Researcher: The target is thioredoxin from Mammaliicoccus, and the binder is a nanobody, numbered sequentially along its chain.

Target: MKIIDSFDKLNEKIDAHAFTLIYVSSENCSVCKADHPIVQKMTEDYQIPAYEIVADQVPEAVGQLNLFTSPVVLLYYNQKEVHRQARIIDFDELQYRIEQITNL

Starting nanobody: QWQLVESGGGLVQAGGSLRLSCTASGFKSAIYYMGWYRQTAGNEREWVALITSRGTKLYADSVKGRFTISRDNAKNTVYLQMNSLKPEDTAVYYCTAVGWDDDSGEPVIYWGQGTPVTVSS

Backbone model:
């Protein structure tokens, strides 16, 4: 996943796609590191544009999107947040929600 | 005191098969998913496969179609069936679990001690 380093760039990516996944990590988060390849594989399988924010590096995103824990997975559809999970990522629910949106 | 105990590693010829197993015990809180990583000398650990509590399976591209992850919930055991093995599959294989840690109030990843797999050409 490409790392996004500003809130403005994040919004540009969300605006550029009908369906986007945002992965929010933080420095020194071992579960974030473990979850990262799994989230990436899921987005590749469903061909979803995916981007990473390191919360410590993008405080405006933290404040604007309420990203005070990690990891966080956000799904945006037509520029609106339609799904969020935080701390524990339920990959069954994530897969189900992605399939529901893509009609797979 | 929790444990993740791997077994099944060893030496096998290219094209051969191995079955790894990992038994989880002593966890006080929920385990949300289990999986396998591997590590070759001089490299970071690489994710291999995951199985969720509901049985959803995900695989890294490098092993898809050759490896199969499965779970026996009655035995709290996860298996990795490795077929059509290649020399590049040579690594130490680690069982992992992600679960809730009551003491820290946070999710954590737990690691086994690893089981070596060597695939000879």
């Amino acid at each position: 996943m490409k790392i996004i380093d500003s809130f403005d760039k994040l919004n540009e990516k969300i605006d550029a796609h009908a369906f986007t996944l945002i992965y929010v990590s933080s420095e020194n988060c071992s579960v974030c590191k473990a979850d990262h390849p799994i989230v990436q594989k899921m987005t590749e399988d469903y061909q979803i544009p995916a981007y990473e924010i390191v919360a410590d590096q993008v405080p405006e995103a933290v404040g604007q999107l309420n990203l005070f824990t990690s990891p966080v997975v956000l799904l945006y559809y037509n520029q609106k947040e339609v799904h969020r999970q935080a701390r524990i990522i339920d990959f069954d629910e994530l897969q189900y929600r992605i399939e529901q949106i893509t009609n797979l | 005191q929790w444990q993740l105990v791997e077994s099944g590693g060893g030496l096998v010829q290219a094209g051969g098969s191995l079955r790894l197993s990992c038994t989880a015990s002593g966890f006080k809180s929920a385990i949300y998913y289990m999986g396998w990583y591997r590590q070759t000398a001089g490299n970071e650990r690489e994710w291999v496969a995951l199985i969720t509590s509901r049985g959803t399976k995900l695989y890294a591209d490098s092993v898809k179609g050759r490896f199969t992850i499965s779970r026996d919930n009655a035995k709290n055991t996860v298996y990795l069936q490795m077929n059509s093995l290649k020399p590049e599959d040579t690594a130490v294989y680690y069982c992992t679990a992600v679960g809730w840690d009551d003491d820290s109030g946070e999710p954590v990843i737990y690691w086994g001690q690893g089981t070596p797999v060597t695939v000879s050409s």

Where is the site?

Modeller: It is mostly helical, with a nonpolar patch at target Ile38 and Phe91, acidic Asp35 and Asp92, and a loop carrying Arg87 and Ile88. All structures and outcomes here are computed, with no experiment behind them.

Researcher: Do Ser53→Arg in CDR2 and Gly99→Ala in CDR3 impair binding?

Modeller: No, predicted binding is intact. Position 53 only grazes target Asp92 either way, and 99 makes no lasting contact. The start remains the working design.

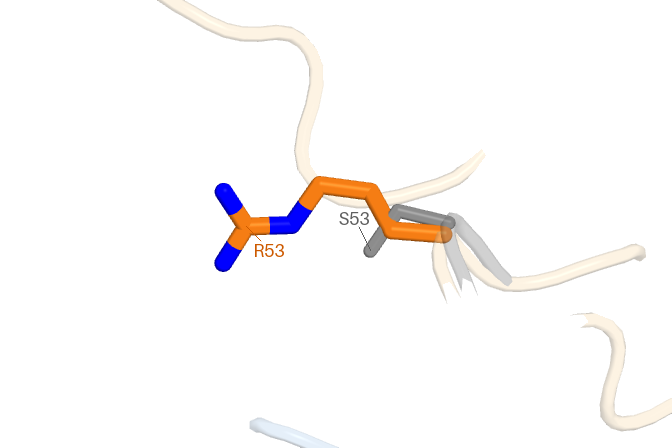
Ser53→Arg, old side chain gray and new orange, with no target residue (blue in close-ups) near enough to draw. The close-ups each come from a single predicted structure, whose polar contacts are dashed; some don't hold up in repeat predictions, and the text doesn't count them.

Researcher: Does Gly99→Ala alone improve recognition?

Modeller: No, modelled recognition is unaffected. The added methyl finds no steady partner, though binder Tyr37 settles against target Ala34.

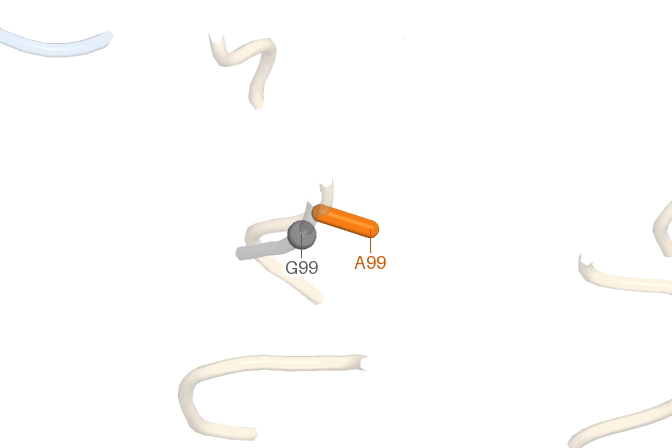
Gly99→Ala, with no target residue in range.

Researcher: Do Arg54→Asp in CDR2 and Val108→Trp in CDR3 make a weaker binder?

Modeller: Yes, it is predicted weaker. Arg54 rests against target Asp92 and Val108 brushes target Val31, but the mutant cannot be placed reliably. Repulsion between aspartates or tryptophan's bulk could be responsible.

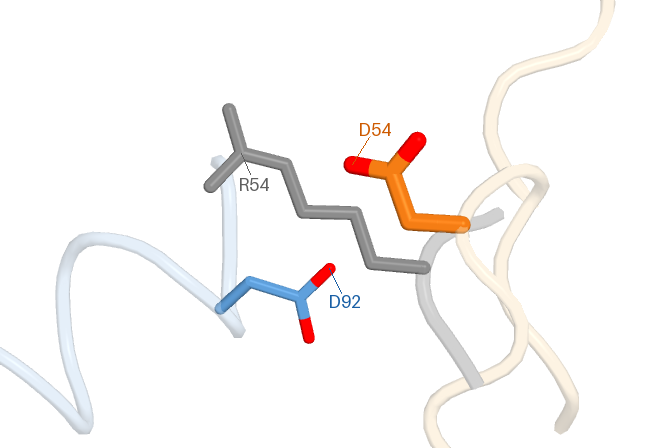
Arg54→Asp beside target Asp92.

Researcher: Does Ser53→Thr give better affinity than the working design?

Modeller: No, predicted affinity is about equal. Only a marginal contact with target Asp92 disappears.

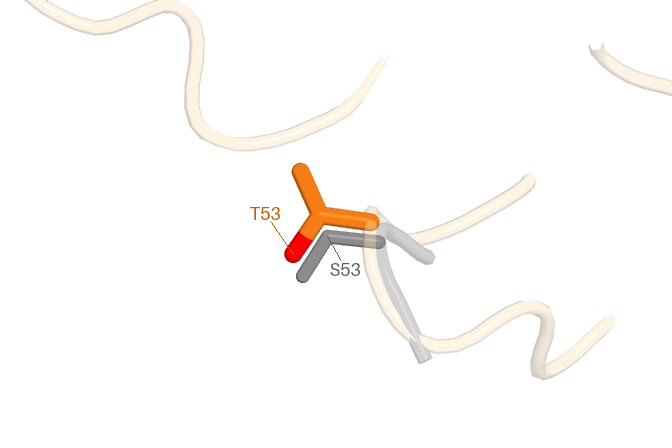
Ser53→Thr, with no target residue in range.

Researcher: Does Tyr33→Pro in CDR1 impair binding?

Modeller: No, computed binding holds. Proline gives up a hydrogen bond to target Asp35 and ring contacts with Ile38 and Phe91. New contacts elsewhere, including binder Leu58 against target Phe91, may compensate. The working design keeps tyrosine.

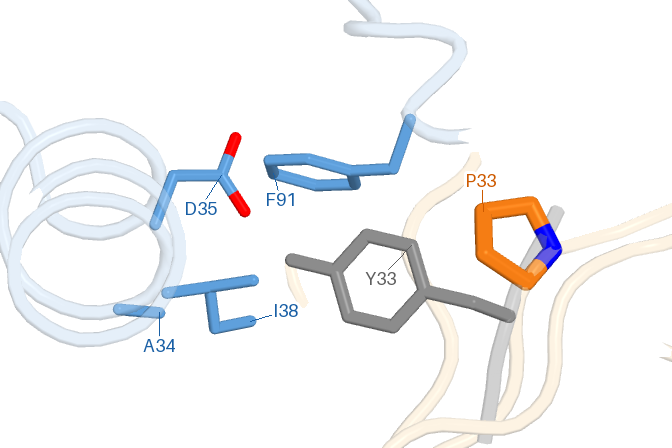
Tyr33→Pro with target Ala34, Asp35, Ile38 and Phe91.

Researcher: Does Arg54→Thr improve recognition?

Modeller: No, predicted recognition is much the same. Threonine hydrogen-bonds to target Asp92 where arginine leans against it, perhaps an even trade.

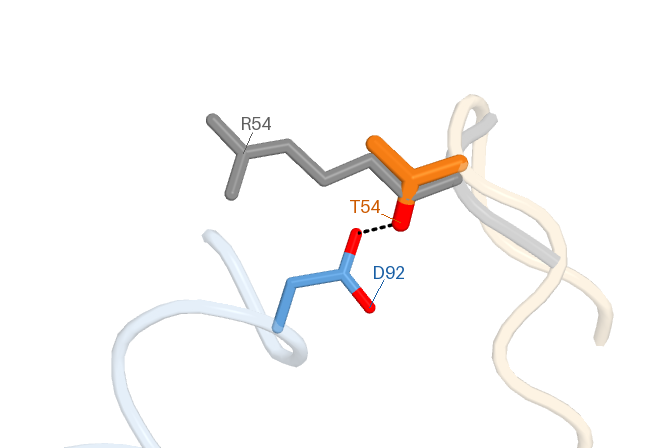
Arg54→Thr beside target Asp92.

Researcher: Does Tyr33→Pro with Asp102→Ser in CDR3 make a weaker binder?

Modeller: Yes, weaker in the prediction, with no dependable bound arrangement. Proline alone is tolerated and binder Asp102 has no steady target partner, so the contacts don't explain this.

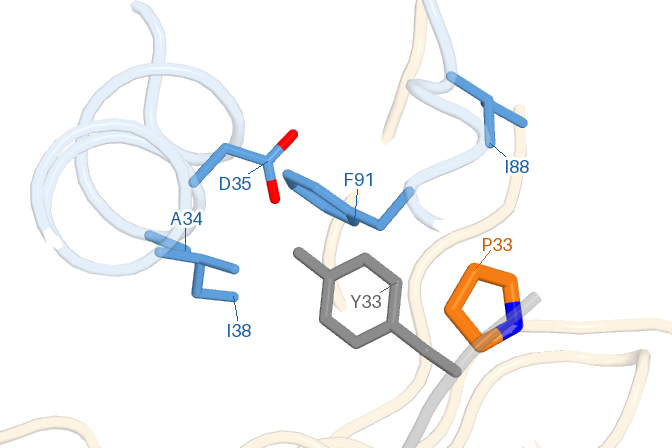
Tyr33→Pro with target Asp35, Ile38, Ile88 and Phe91.

Researcher: Does Ile109→Val in CDR3 give better affinity?

Modeller: Yes, predicted affinity is better. Valine keeps isoleucine's contacts with target Ser30 and Ala34 and adds Val31. Being one carbon smaller, it may fit this helical surface more snugly. This mutant becomes the working design.

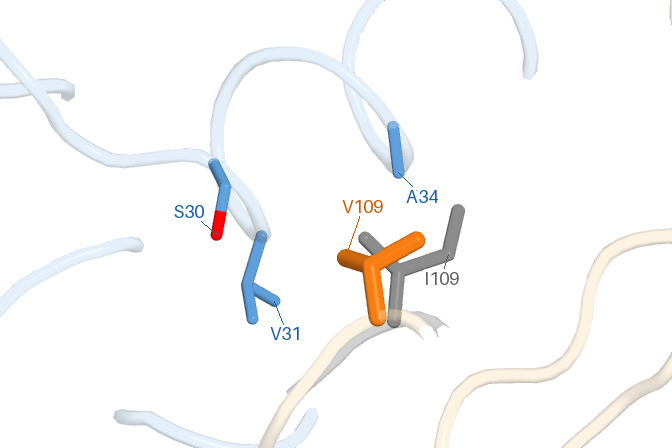
Ile109→Val with target Ser30, Val31 and Ala34.

Researcher: Do Thr52→Phe and Thr56→Ser in CDR2 impair binding?

Modeller: Yes, modelled binding is impaired. Ser56 retains the hydrogen bond to target Asp92, but Phe52 swaps threonine's bond there for contact with target Ile38 and Phe91. Binder Tyr37 also loses its bond to the backbone of target Ala34. The nonpolar gains apparently don't repay these losses.

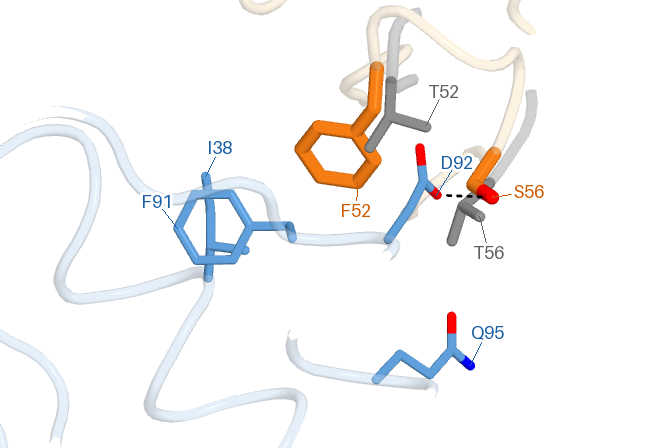
Thr52→Phe and Thr56→Ser with target Ile38, Phe91, Asp92 and Gln95.

Researcher: Does Tyr33→Pro with Val108→Ala improve recognition?

Modeller: No, predicted recognition worsens. Position 108 still skims target Val31, while proline again drops tyrosine's contacts. Binder Arg54 also loses the salt bridges to target Asp90 and Asp92 that it makes in the working design, which may outweigh new hydrogen bonds to Asp92.

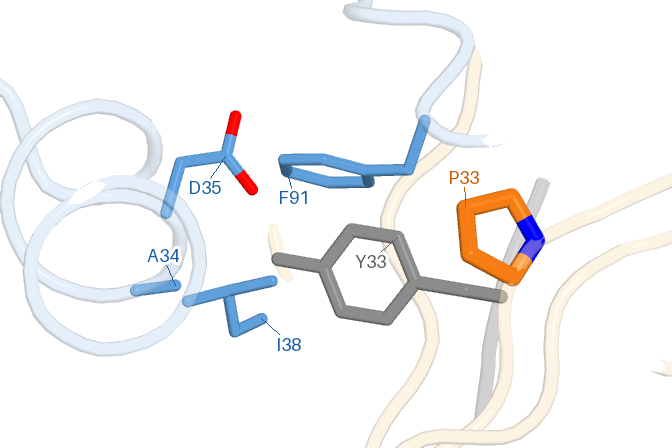
Tyr33→Pro near target Ala34, Asp35, Ile38 and Phe91.

Researcher: Do Ala30→Pro in CDR1 and Ser53→Lys make a weaker binder?

Modeller: No, it is predicted stronger, and both join the working design. Position 30 has no steady contact before or after, and Lys53 just reaches target Asp92. Binder Arg54 gains a backbone hydrogen bond to Asp92 but loses its bridge to Asp90, and binder Trp100 meets target Arg87. Proline may stiffen its loop and lysine may suit the acidic surroundings, but neither can be credited alone.

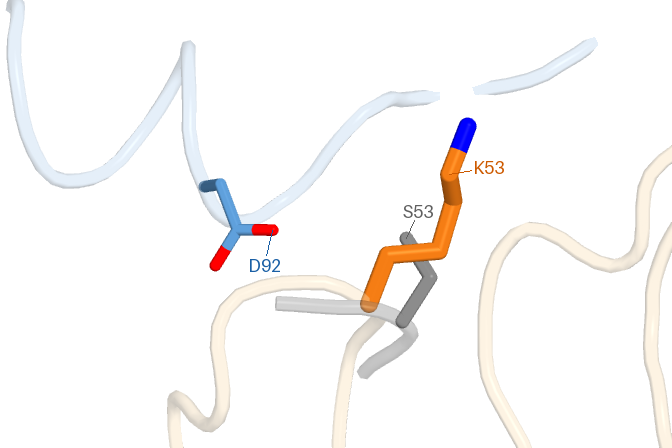
Ser53→Lys beside target Asp92.

Researcher: Does Thr52→Arg give better affinity?

Modeller: No, predicted affinity is far poorer. In place of threonine's hydrogen bond to target Asp92, arginine forms a salt bridge there and bonds to target Gln95 and the Phe91 backbone. These contacts don't explain the drop, though the position may need a compact side chain.

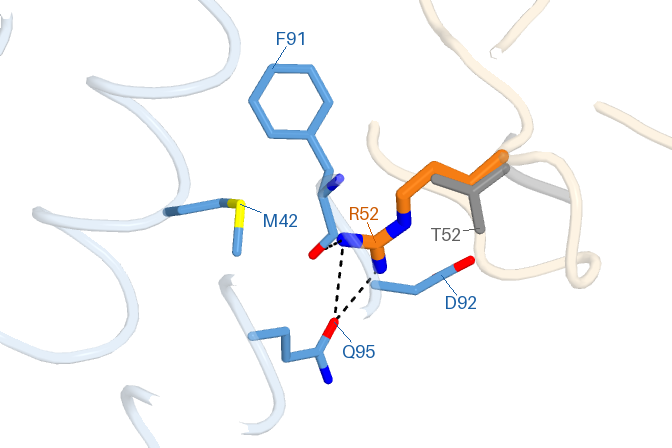
Thr52→Arg with target Met42, Phe91, Asp92 and Gln95.

Researcher: Do Tyr33→Ala and Thr52→Asn impair binding?

Modeller: Yes, predicted binding is severely impaired, and the mutant's placement is uncertain. Replacing the hydrogen-bond partners of target Asp35 and Asp92 together may remove too much support.

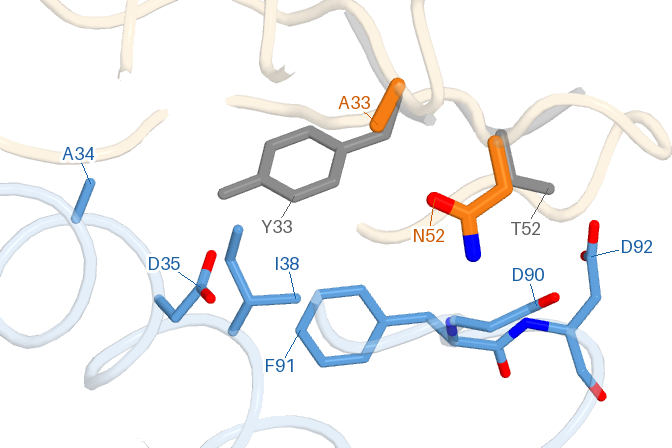
Tyr33→Ala and Thr52→Asn with target Asp35, Ile38, Phe91 and Asp92.

Researcher: Do Gly99→Leu and Trp100→Asn in CDR3 improve recognition?

Modeller: No, computed recognition worsens. Leucine, like glycine, hardly reaches target Ile88. Tryptophan lies against target Arg87 and Ile88, whereas asparagine only grazes them, so losing the broad ring is a plausible cause.

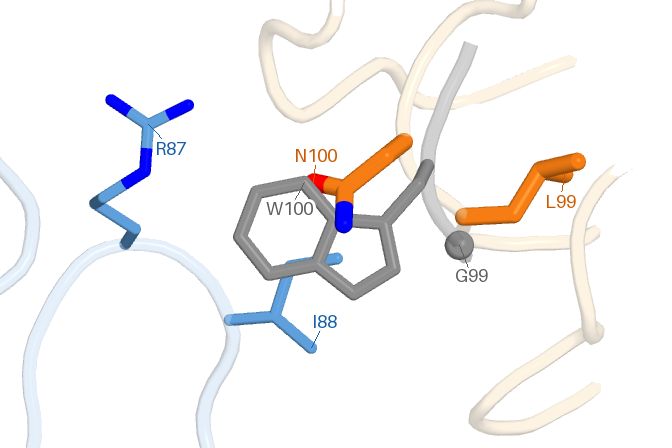
Gly99→Leu and Trp100→Asn with target Arg87 and Ile88.

Researcher: Do Pro107→Asp and Val109→Ile in CDR3 make a weaker binder?

Modeller: Yes, it is predicted far weaker. Proline nestles against target Val31, Arg87 and Ile88; aspartate forms a salt bridge with Arg87 but loses Val31, and binder Glu106 loses its own bridge to Arg87. Ile109 touches target Ser30 instead of Val31 and Ala34. The mutant seems to sacrifice nonpolar fit while merely exchanging salt bridges.

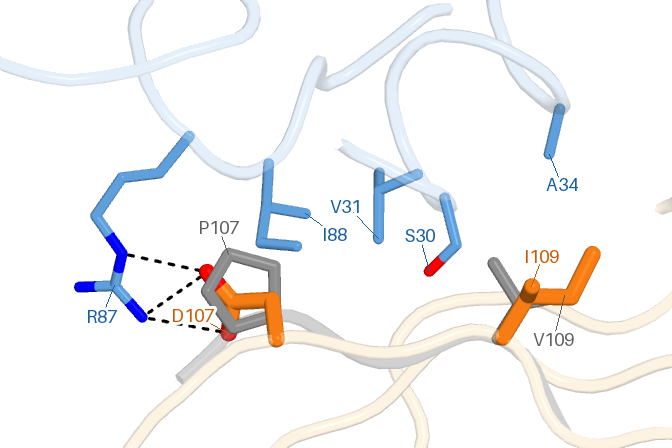
Pro107→Asp and Val109→Ile with target Ser30, Val31, Ala34, Arg87 and Ile88.

Researcher: Does Val98→Arg in CDR3 give better affinity?

Modeller: No, expected affinity is about equal, so valine stays. It only brushes target Val31 and Ile88, while arginine forms a salt bridge with target Asp35. That gain may be offset as binder Tyr33 loses contact with target Ile38, and binder Pro107 with target Val31.

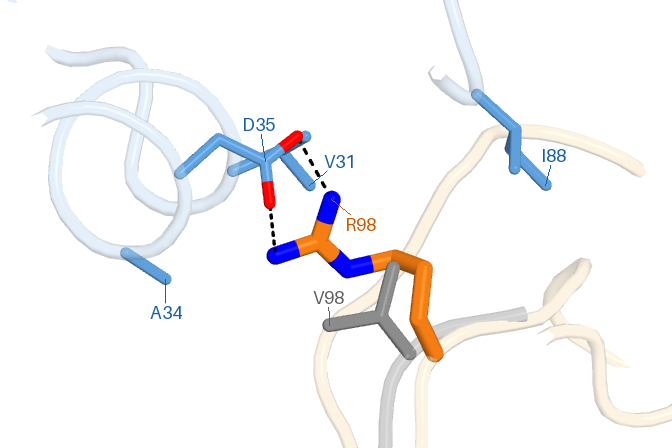
Val98→Arg with target Val31, Ala34, Asp35 and Ile88.

Researcher: Do Tyr33→Val and Val98→Trp impair binding?

Modeller: Yes, modelled binding suffers greatly, leaving no trustworthy structure. Valine cannot supply tyrosine's hydrogen bond to target Asp35, and tryptophan may crowd target Val31 and Ile88, but their effects can't be separated.

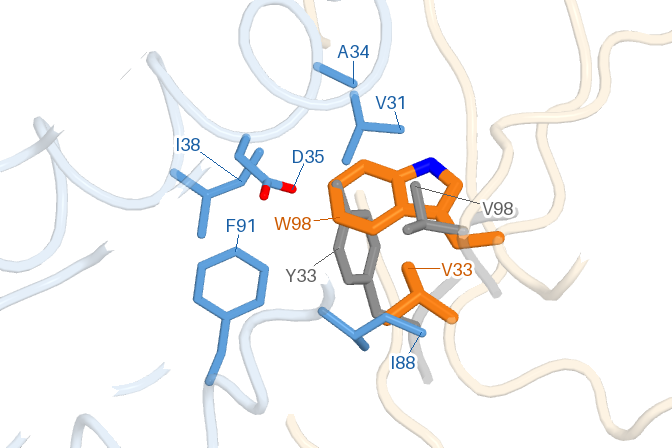
Tyr33→Val and Val98→Trp with target Val31, Asp35, Ile38, Ile88 and Phe91.

Researcher: Which design is best overall?

Modeller: The one carrying Ala30→Pro, Ser53→Lys and Ile109→Val: QWQLVESGGGLVQAGGSLRLSCTASGFKSPIYYMGWYRQTAGNEREWVALITKRGTKLYADSVKGRFTISRDNAKNTVYLQMNSLKPEDTAVYYCTAVGWDDDSGEPVVYWGQGTPVTVSS

It is predicted to bind far better than the start, with moderate confidence in its interface.

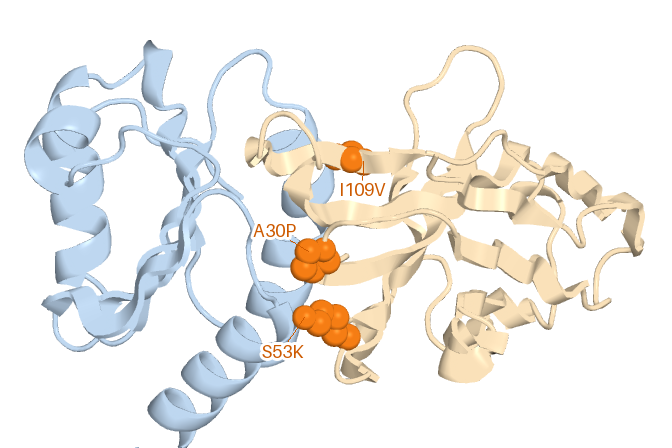
The final complex, target pale blue and binder pale orange, with changed side chains as orange spheres.

Researcher: What does this target want from a binder?

Modeller: The predictions favor small hydroxyl side chains at binder 52 and 56 for target Asp92, with positive or neutral polar neighbours at 53 and 54. In CDR3 they favor nonpolar fit: Trp100 and Pro107 against target Arg87 and Ile88, and compact Val109 against target Val31 and Ala34. Binder Tyr33, Trp47 and Leu50 cover the patch around target Ile38.

They disfavor bulky residues at binder 52 and replacing Tyr33 alongside another change. On the evidence of paired changes only, they also argue against aspartate at 54 or 107 and a small polar residue at 100.